# A nanobody against a DUF4864 protein from Marinobacter mobilis

A methionine on a helix marks this site on a DUF4864 domain-containing protein from *Marinobacter mobilis*. Beside the helix lie a strand and two loops. The binder is a nanobody, and its structures and binding effects are predicted throughout, never measured.

Target: MPLARTLIPLLLVTTLLMPAGSRAEPSVGLVLPDRQAVHTQTSDFMARVASNQVEAAYQQLRPFLGVASEPFDQSAREADAYFQMVTGQVGQPLASVHLHSDGIGEHFYRETWLQKFNTAAIAWTLTFYRPHDDWKLVGVSYSTDLDALYQPQ

Starting nanobody: QVQLVESGGGLVQPGGSLRLSCAASGFTVSDSLLSWVRQAPGEGFEWVSSIKPDGSVKDGDSAKGRFTTSRDDAKNTLYLQMSNLQPEDTGVYYCATLSVLRDLSLKLSWGQGTQVTVSS

Co-folded model of the target and the binder:
């Protein structure tokens, strides 16, 4: 184990936990009934990320949470802090690109995206869960370790 | 290898001052963007400030008007001078740097952090 206990690259695998007796409230009129609706939201999220609007991107997805909002809000602040350092080091993002989607039956749906910079790249993963009829956001993460992207699924 | 060691934290009363240091090794501080980041108890990380190779500083909202970020290239050391500290400034302060690797991935490096506690 590296001394990374103090570190975090937050590979922000957000462990979004729903507290007992509390539920994420749906937004007014915002329901994700199918994967196309999910992909519209993930595309809007990644467009905001490509415009260096990371906190606004998180706020756009917040109404679809299937887990407690406080850990998500904390993850949004941490991502904003991290991307302040990234853009200071490597400049503004150039684009985002959808790489692939993956699923576990009709229960989980995950999209992997690449955020491109002139001299660096970051992978994003957005994970949704379908407890009943609608998709709920259960994870947003990013990784600076690109080796996993070369491995076939 | 890149190492960053923070020091200078401690217990201080509201309104007090502290100077944090970050000793760097394995790279030259004037070649990289260096940042201060903090984590309050039970909170996520908050960006405090950054200094670019050309010496320009960008401050986050928490630092404006109270904290000064500087760098001593001869000592390969980053500094954070904090003044008018308040209880909400309590947390662990880290210095951090990003390296761009040959495969275009990014490596974030930071140290163990230094505890700042502001309480009466």
């Amino acid at each position: 184990m590296p001394l990374a206990r103090t570190l975090i690259p937050l590979l922000l695998v957000t462990t979004l936990l729903m507290p007992a007796g509390s539920r994420a409230e749906p937004s007014v009129g915002l329901v994700l009934p199918d994967r196309q609706a999910v992909h519209t939201q993930t595309s809007d999220f990644m467009a905001r990320v490509a415009s260096n609007q990371v906190e606004a991107a998180y706020q756009q997805l917040r109404p679809f949470l299937g887990v407690a909002s406080e850990p998500f809000d904390q993850s949004a602040r941490e991502a904003d802090a991290y991307f302040q350092m990234v853009t200071g080091q490597v400049g503004q993002p150039l684009a985002s690109v959808h790489l692939h989607s993956d699923g576990i039956g009709e229960h989980f749906y995950r999209e992997t995206w690449l955020q491109k910079f002139n001299t660096a790249a970051i992978a994003w993963t957005l994970t949704f869960y379908r407890p009943h009829d609608d998709w709920k956001l259960v994870g947003v993460s990013y990784s600076t370790d690109l080796d996993a992207l070369y491995q076939p699924q | 290898q890149v190492q960053l060691v923070e020091s200078g934290g401690g217990l201080v009363q509201p309104g007090g001052s502290l100077r944090l240091s970050c000793a760097a090794s394995g790279f030259t501080v004037s070649d990289s963007l260096l940042s201060w980041v903090r984590q309050a108890p039970g909170e996520g990380f908050e960006w405090v400030s950054s200094i670019k190779p050309d010496g320009s500083v960008k401050d986050g909202d928490s630092a404006k008007g109270r904290f000064t970020t500087s760098r001593d290239d001869a000592k390969n050391t980053l500094y954070l001078q904090m003044s008018n500290l308040q209880p909400e400034d309590t947390g662990v302060y880290y210095c951090a740097t990003l390296s761009v690797l040959r495969d275009l991935s990014l490596k974030l490096s930071w140290g163990q952090g230094t505890q700042v506690t502001v309480s009466s």

Numbering is sequential along each chain and follows no antibody scheme. The nanobody's CDR1 and framework meet the helix around target M85, while CDR3 reaches from that helix to target T119–I122 and T144–D147. Each candidate is made from the running best and compared with it.

## 1. L104Y

In CDR3, L104 packs against target T119 and A120 and forms a backbone-to-backbone hydrogen bond with target A121. With tyrosine, predicted binding is stronger, and the candidate becomes the running best. Y104 makes the same contacts, so they do not explain the gain.

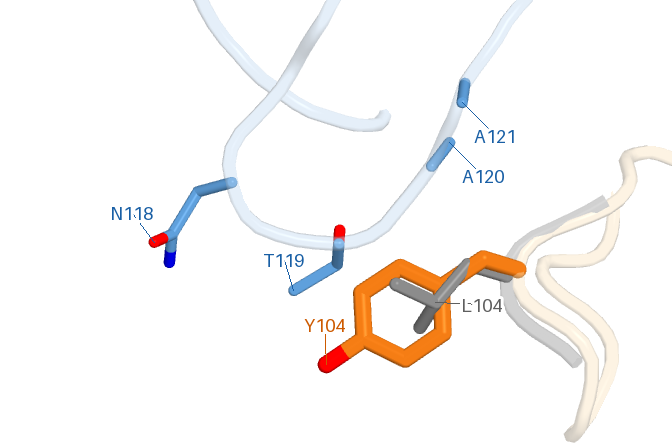
L104Y beside target N118–A121, with the old side chain gray, the new one orange and target residues blue. Throughout, dashed lines are the polar contacts of just the one model drawn; the text counts only contacts that most of the models share.

## 2. L33W/Y104L/L108V

CDR1's L33 lies against target M85, G88 and Q89, Y104 against target T119 and A120, and CDR3's L108 against target M85. The candidate scores far below the running best and has no reliable placement. Bulky tryptophan may crowd the helix, or valine may fall short of it, but neither is tested alone.

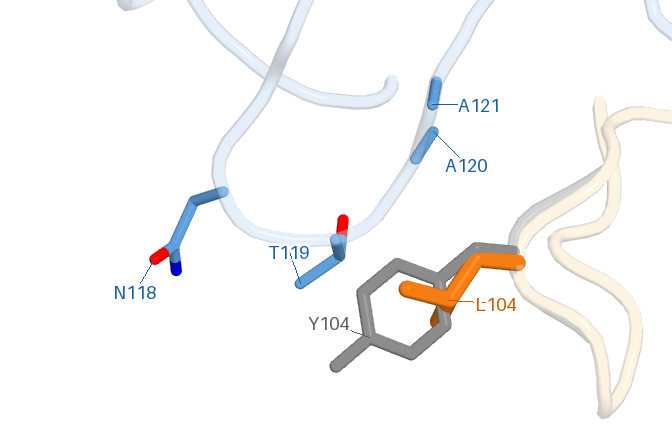
Y104L near target N118–A121.

## 3. Y104F/K107Y/L108F

All three changes are in CDR3, where Y104 pairs with target A121, K107 has no lasting contact and L108 touches target M85. Predicted affinity is much lower. The model cannot settle on a binding arrangement, leaving the responsible change unknown.

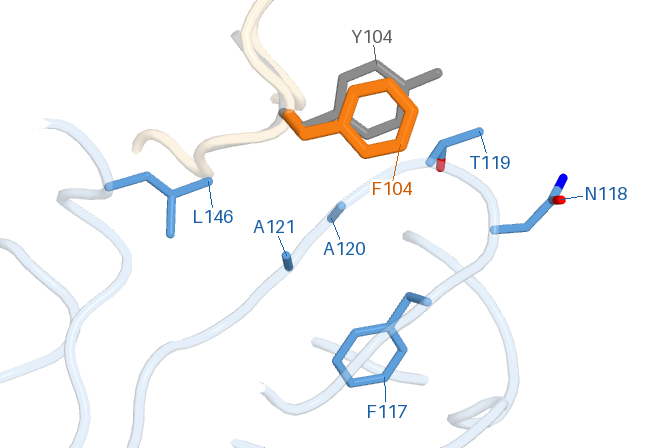
Y104F with target F117–A121 and L146.

## 4. S32A/L98E/Y104L

CDR1's S32 grazes target Q89, CDR3's L98 rests on target Y82, V86 and Q89, and Y104 lies on target T119 and A120. The modelled interaction gets much weaker, and its geometry is uncertain. Burying a glutamate against a largely nonpolar patch is a plausible cost, though the changes cannot be separated.

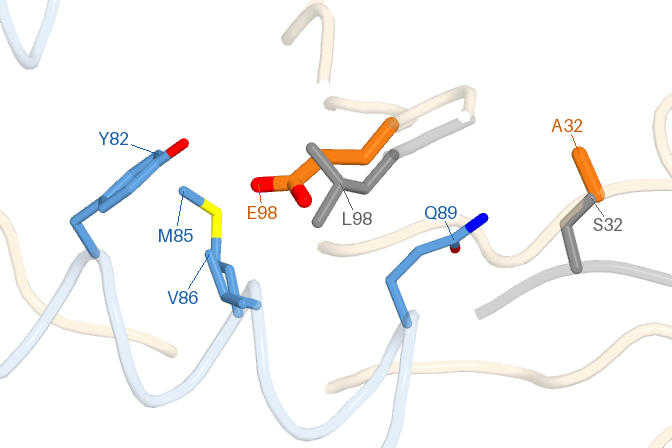
L98E and S32A with target Y82, M85, V86 and Q89.

## 5. K58S

K58 in CDR2 hydrogen-bonds to target Q84. Predicted binding is about the same with serine, and the running best stands. The bond disappears while framework E43 forms a salt bridge with target R77, so the lysine's contribution appears small or replaceable.

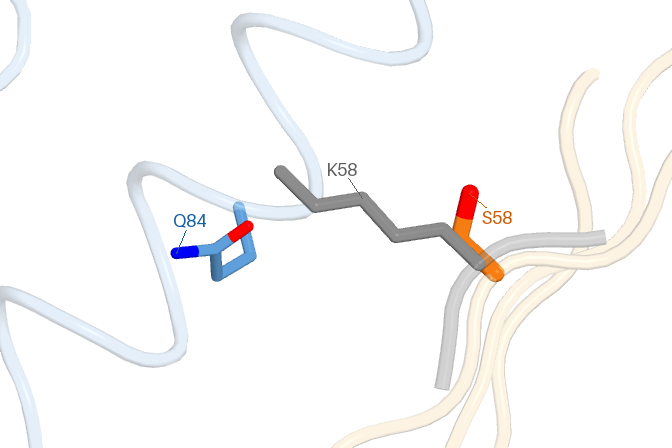
K58S near target Q84.

## 6. S35I/K58R/V100I

S35 in CDR1 touches target M85, K58 bonds to target Q84, and V100 in CDR3 meets target T119. This combination scores far below the running best, without a dependable model of the complex. Every change adds bulk, so crowding is possible, but its location is unresolved.

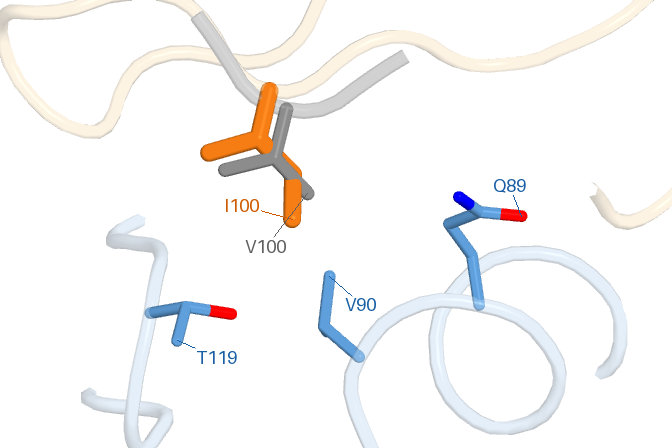
V100I with target Q89, V90 and T119.

## 7. S50M/K52H/S105T

CDR2's S50 and K52 brush target M85 and G88 respectively, and CDR3's S105 brushes target T144 and L146. Predicted affinity is lower. M50 now packs on target Q84 and M85, and T105 on target L146, while H52 remains marginal. Framework V37 and W47 lose their respective contacts with M85 and Q84, suggesting that new packing displaces old.

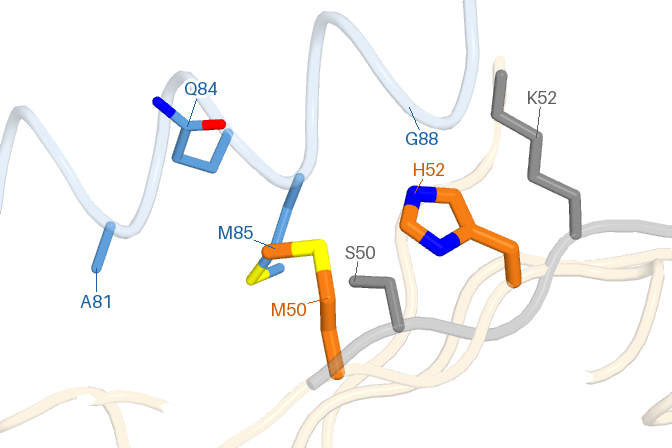
S50M and K52H with target A81, Q84, M85 and G88.

## 8. S99R

S99 in CDR3 makes no consistent contact with the target. The candidate scores level with the running best and is not kept. Arginine finds no partner either, which probably explains why the added charge matters little.

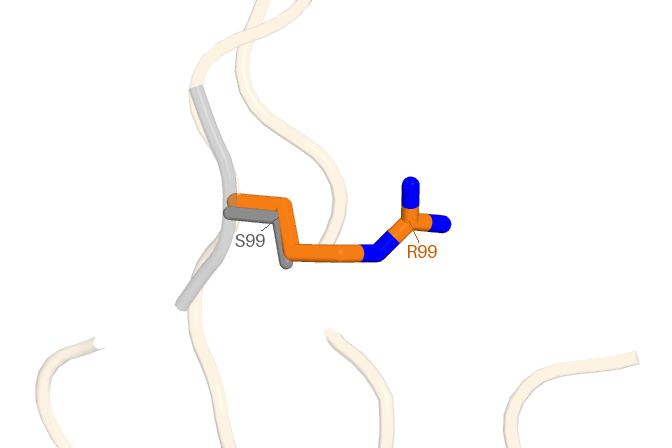
S99R, with no target residue close enough to draw.

## 9. L33F/S99R/S105Q

L33 packs on target M85, G88 and Q89 and makes a backbone hydrogen bond to Q89. S99 is free, and S105 only skims target T144 and L146. The modelled interaction gets stronger, and all three changes enter the running best.

F33 keeps the packing, while the bond to target Q89 now comes from the binder's L98, and R99 grazes Q89. Q105 packs on target D145 and L146 and hydrogen-bonds to the L146 backbone and to D147. Glutamine's reach and amide plausibly suit this loop, and S99R alone did little, but no single change can be credited.

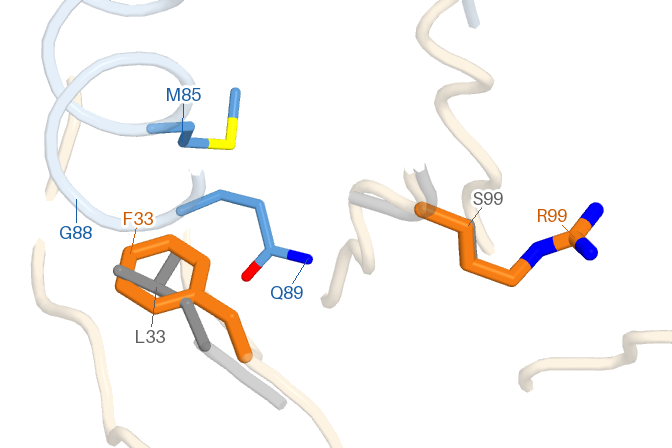
L33F and S99R with target M85, G88 and Q89.

## 10. S35R

The small S35 sits against target M85. With arginine there, predicted binding is much weaker. R35 still touches M85 and bonds to the backbone of target A81, but framework V37, E43 and W47 lose contacts with target M85, R77 and A81 respectively. The long, charged side chain probably disturbs the framework's fit against the helix.

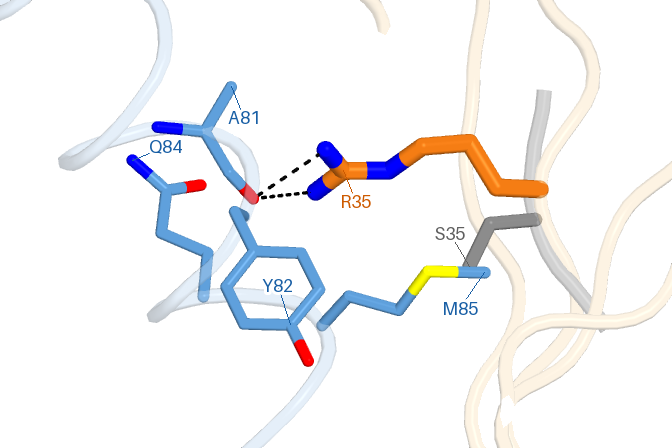
S35R with target A81, Y82, Q84 and M85.

## 11. L98R/V100I/Y104R

L98 covers target Y82, M85 and V86, while V100 and Y104 both touch target T119. Predicted affinity falls far below that of the running best, and no trustworthy complex emerges. As in candidate 4, a charge at binder position 98 may suit the nonpolar patch poorly, although other changes again accompany it.

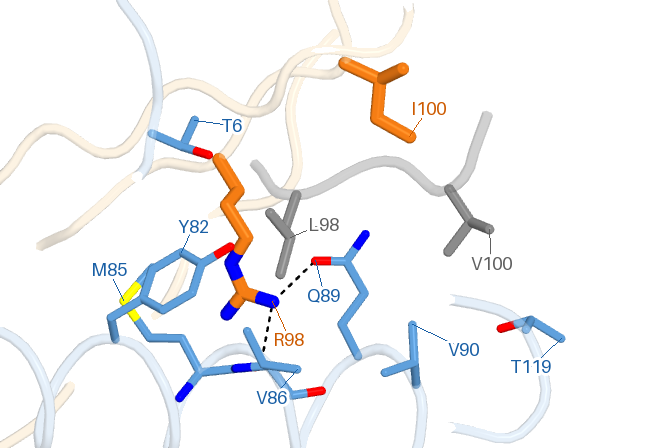
L98R and V100I with target T6, Y82, M85, V86, Q89, V90 and T119.

## 12. Y104F

This change removes the hydroxyl from Y104, which packs on target T119 and A120. Predicted binding is essentially unchanged, and tyrosine stays. F104 keeps both the packing and the backbone bond to target A121, so the hydroxyl appears dispensable. That casts suspicion on K107Y or L108F in candidate 3.

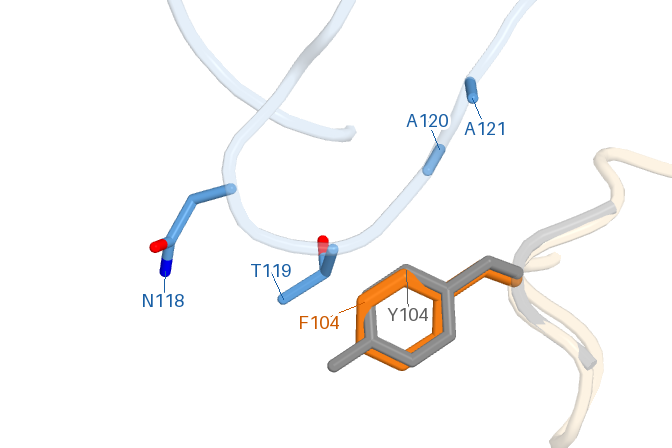
Y104F beside target N118–A121.

## 13. Q105W

Q105 lies along target D145–D147, making hydrogen bonds there. The tryptophan candidate scores far below the running best and cannot be placed with confidence. A large, rigid ring probably cannot fit this acidic loop or reproduce the amide's bonds.

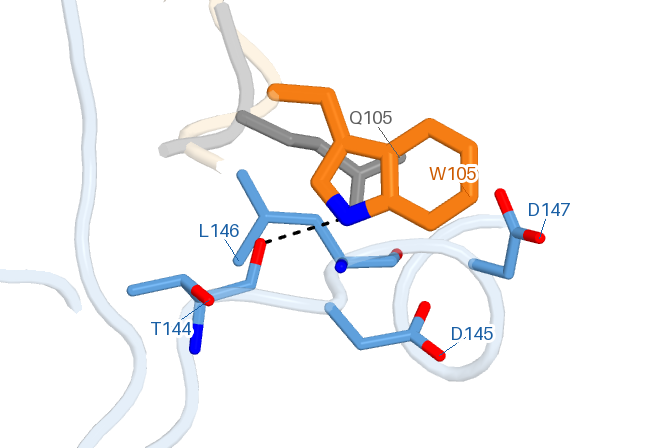
Q105W with target T144–D147.

## 14. Y104N

A small amide replaces the ring that Y104 rests on target T119 and A120. Predicted affinity holds about steady, and the running best is retained. N104 gives up the packing, bonds to the backbone of target T119 and preserves the pairing with target A121. The position seems to accept either packing or polar contact, though this leaves leucine's poorer showing unexplained.

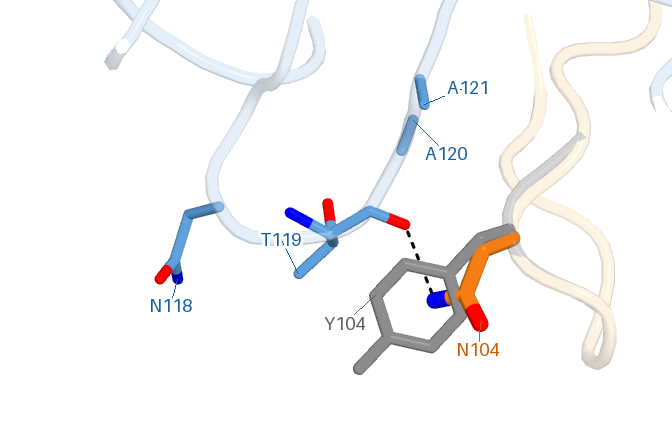
Y104N next to target N118–A121.

## 15. L106V

CDR3's L106 nestles among target V86, A120, I122 and T144, with a backbone hydrogen bond to T144. The modelled interaction gets much weaker with valine. V106 retains only the T144 contacts, and the binder's L98 loses its bond to target Q89. The shorter side chain apparently cannot fill the hydrophobic pocket between helix and strand.

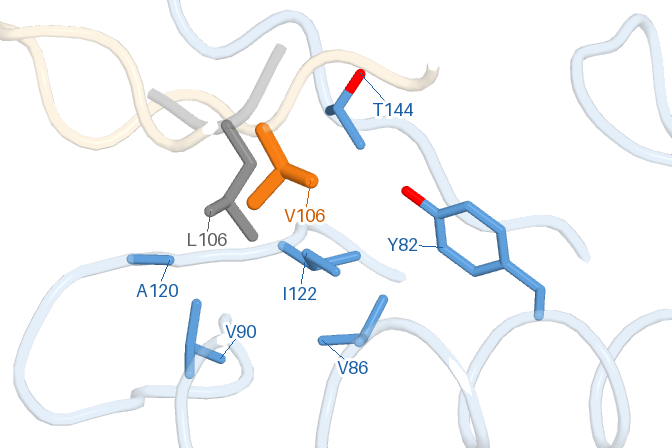
L106V with target Y82, V86, V90, A120, I122 and T144.

## 16. L98A/L106I/L108G

L98 and L108 both pack on target Y82 and M85, with L98 also reaching target V86, while L106 occupies its pocket. Predicted binding is far weaker, and the nanobody shifts position. A98 and G108 hardly reach the target, and I106 exchanges target V86 for V90 while keeping its other contacts. Lost nonpolar coverage of the helix is a likely cause, though isoleucine may contribute.

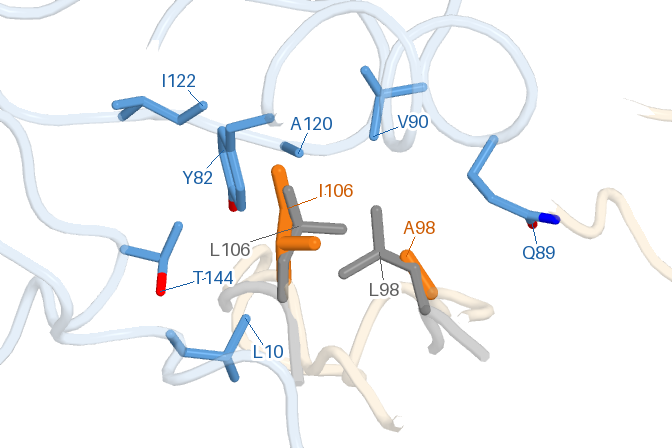
L106I and L98A with target L10, Y82, Q89, V90, A120, I122 and T144.

## 17. P53A

P53 in CDR2 has no stable contact with the target. The alanine candidate scores above the running best and replaces it. A53 makes no steady contact either, but the binder's V100 gains packing on target Q89. Removing proline's backbone constraint may let the loops settle differently, an indirect effect that the contacts cannot confirm.

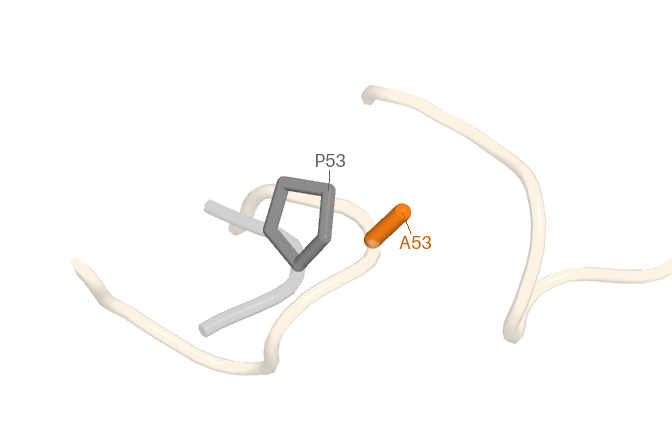
P53A, with no target residue near enough to show.

## 18. S35A

This change takes the hydroxyl from S35, beside target M85. Predicted affinity is about equal, so serine remains. A35 packs on M85 just as serine does. Together with the arginine result, this suggests that small size matters more here than hydrogen bonding.

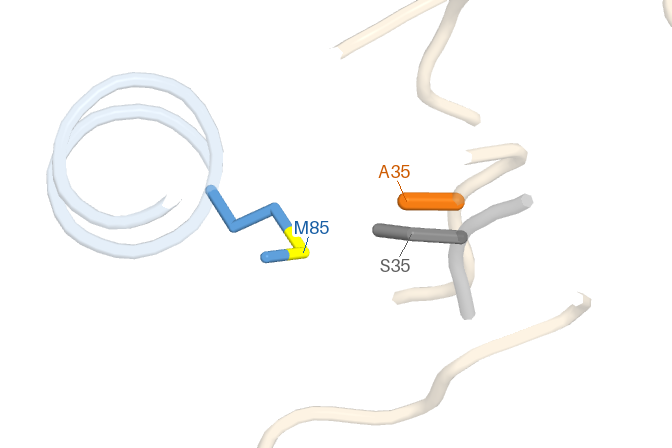
S35A against target M85.

## What the target asks of a binder

The best design is candidate 17, carrying L33F/P53A/S99R/L104Y/S105Q. Its predicted binding is much stronger than that of the starting nanobody, and its interface is modelled with confidence.

Final nanobody: QVQLVESGGGLVQPGGSLRLSCAASGFTVSDSFLSWVRQAPGEGFEWVSSIKADGSVKDGDSAKGRFTTSRDDAKNTLYLQMSNLQPEDTGVYYCATLRVLRDYQLKLSWGQGTQVTVSS

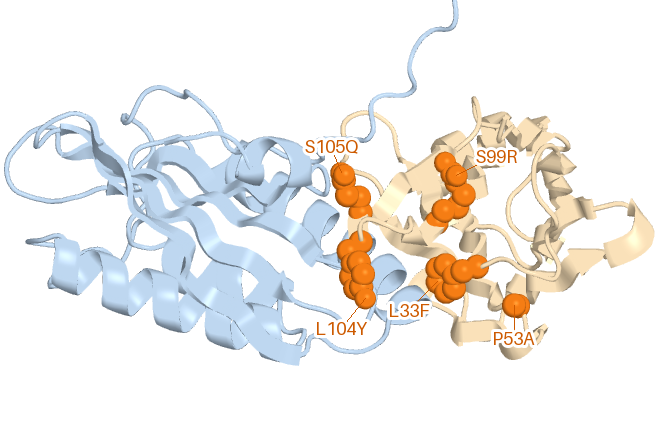
The final complex, with the target pale blue, the binder pale orange and side chains that differ from the start as orange spheres.

The predictions favor nonpolar coverage of the target helix at Y82, M85 and V86, supplied by the binder's F33, L98 and L108, with framework V37 and W47 alongside. They favor leucine at binder position 106, reaching target V86, A120 and I122, and a small serine or alanine at binder position 35.

Binder position 104 pairs with target A121 through its backbone, and tyrosine, phenylalanine and asparagine serve about equally. Glutamine at binder position 105 appears well suited to the target's D145–D147 loop. Away from the contacts, alanine is favored over proline at binder position 53.

The clearest things to avoid in the binder, according to the predictions, are arginine at 35, tryptophan at 105 and valine at 106. Charges at 98 and trimming the leucines at 98 and 108 also look unfavorable, though that evidence comes only from combined changes.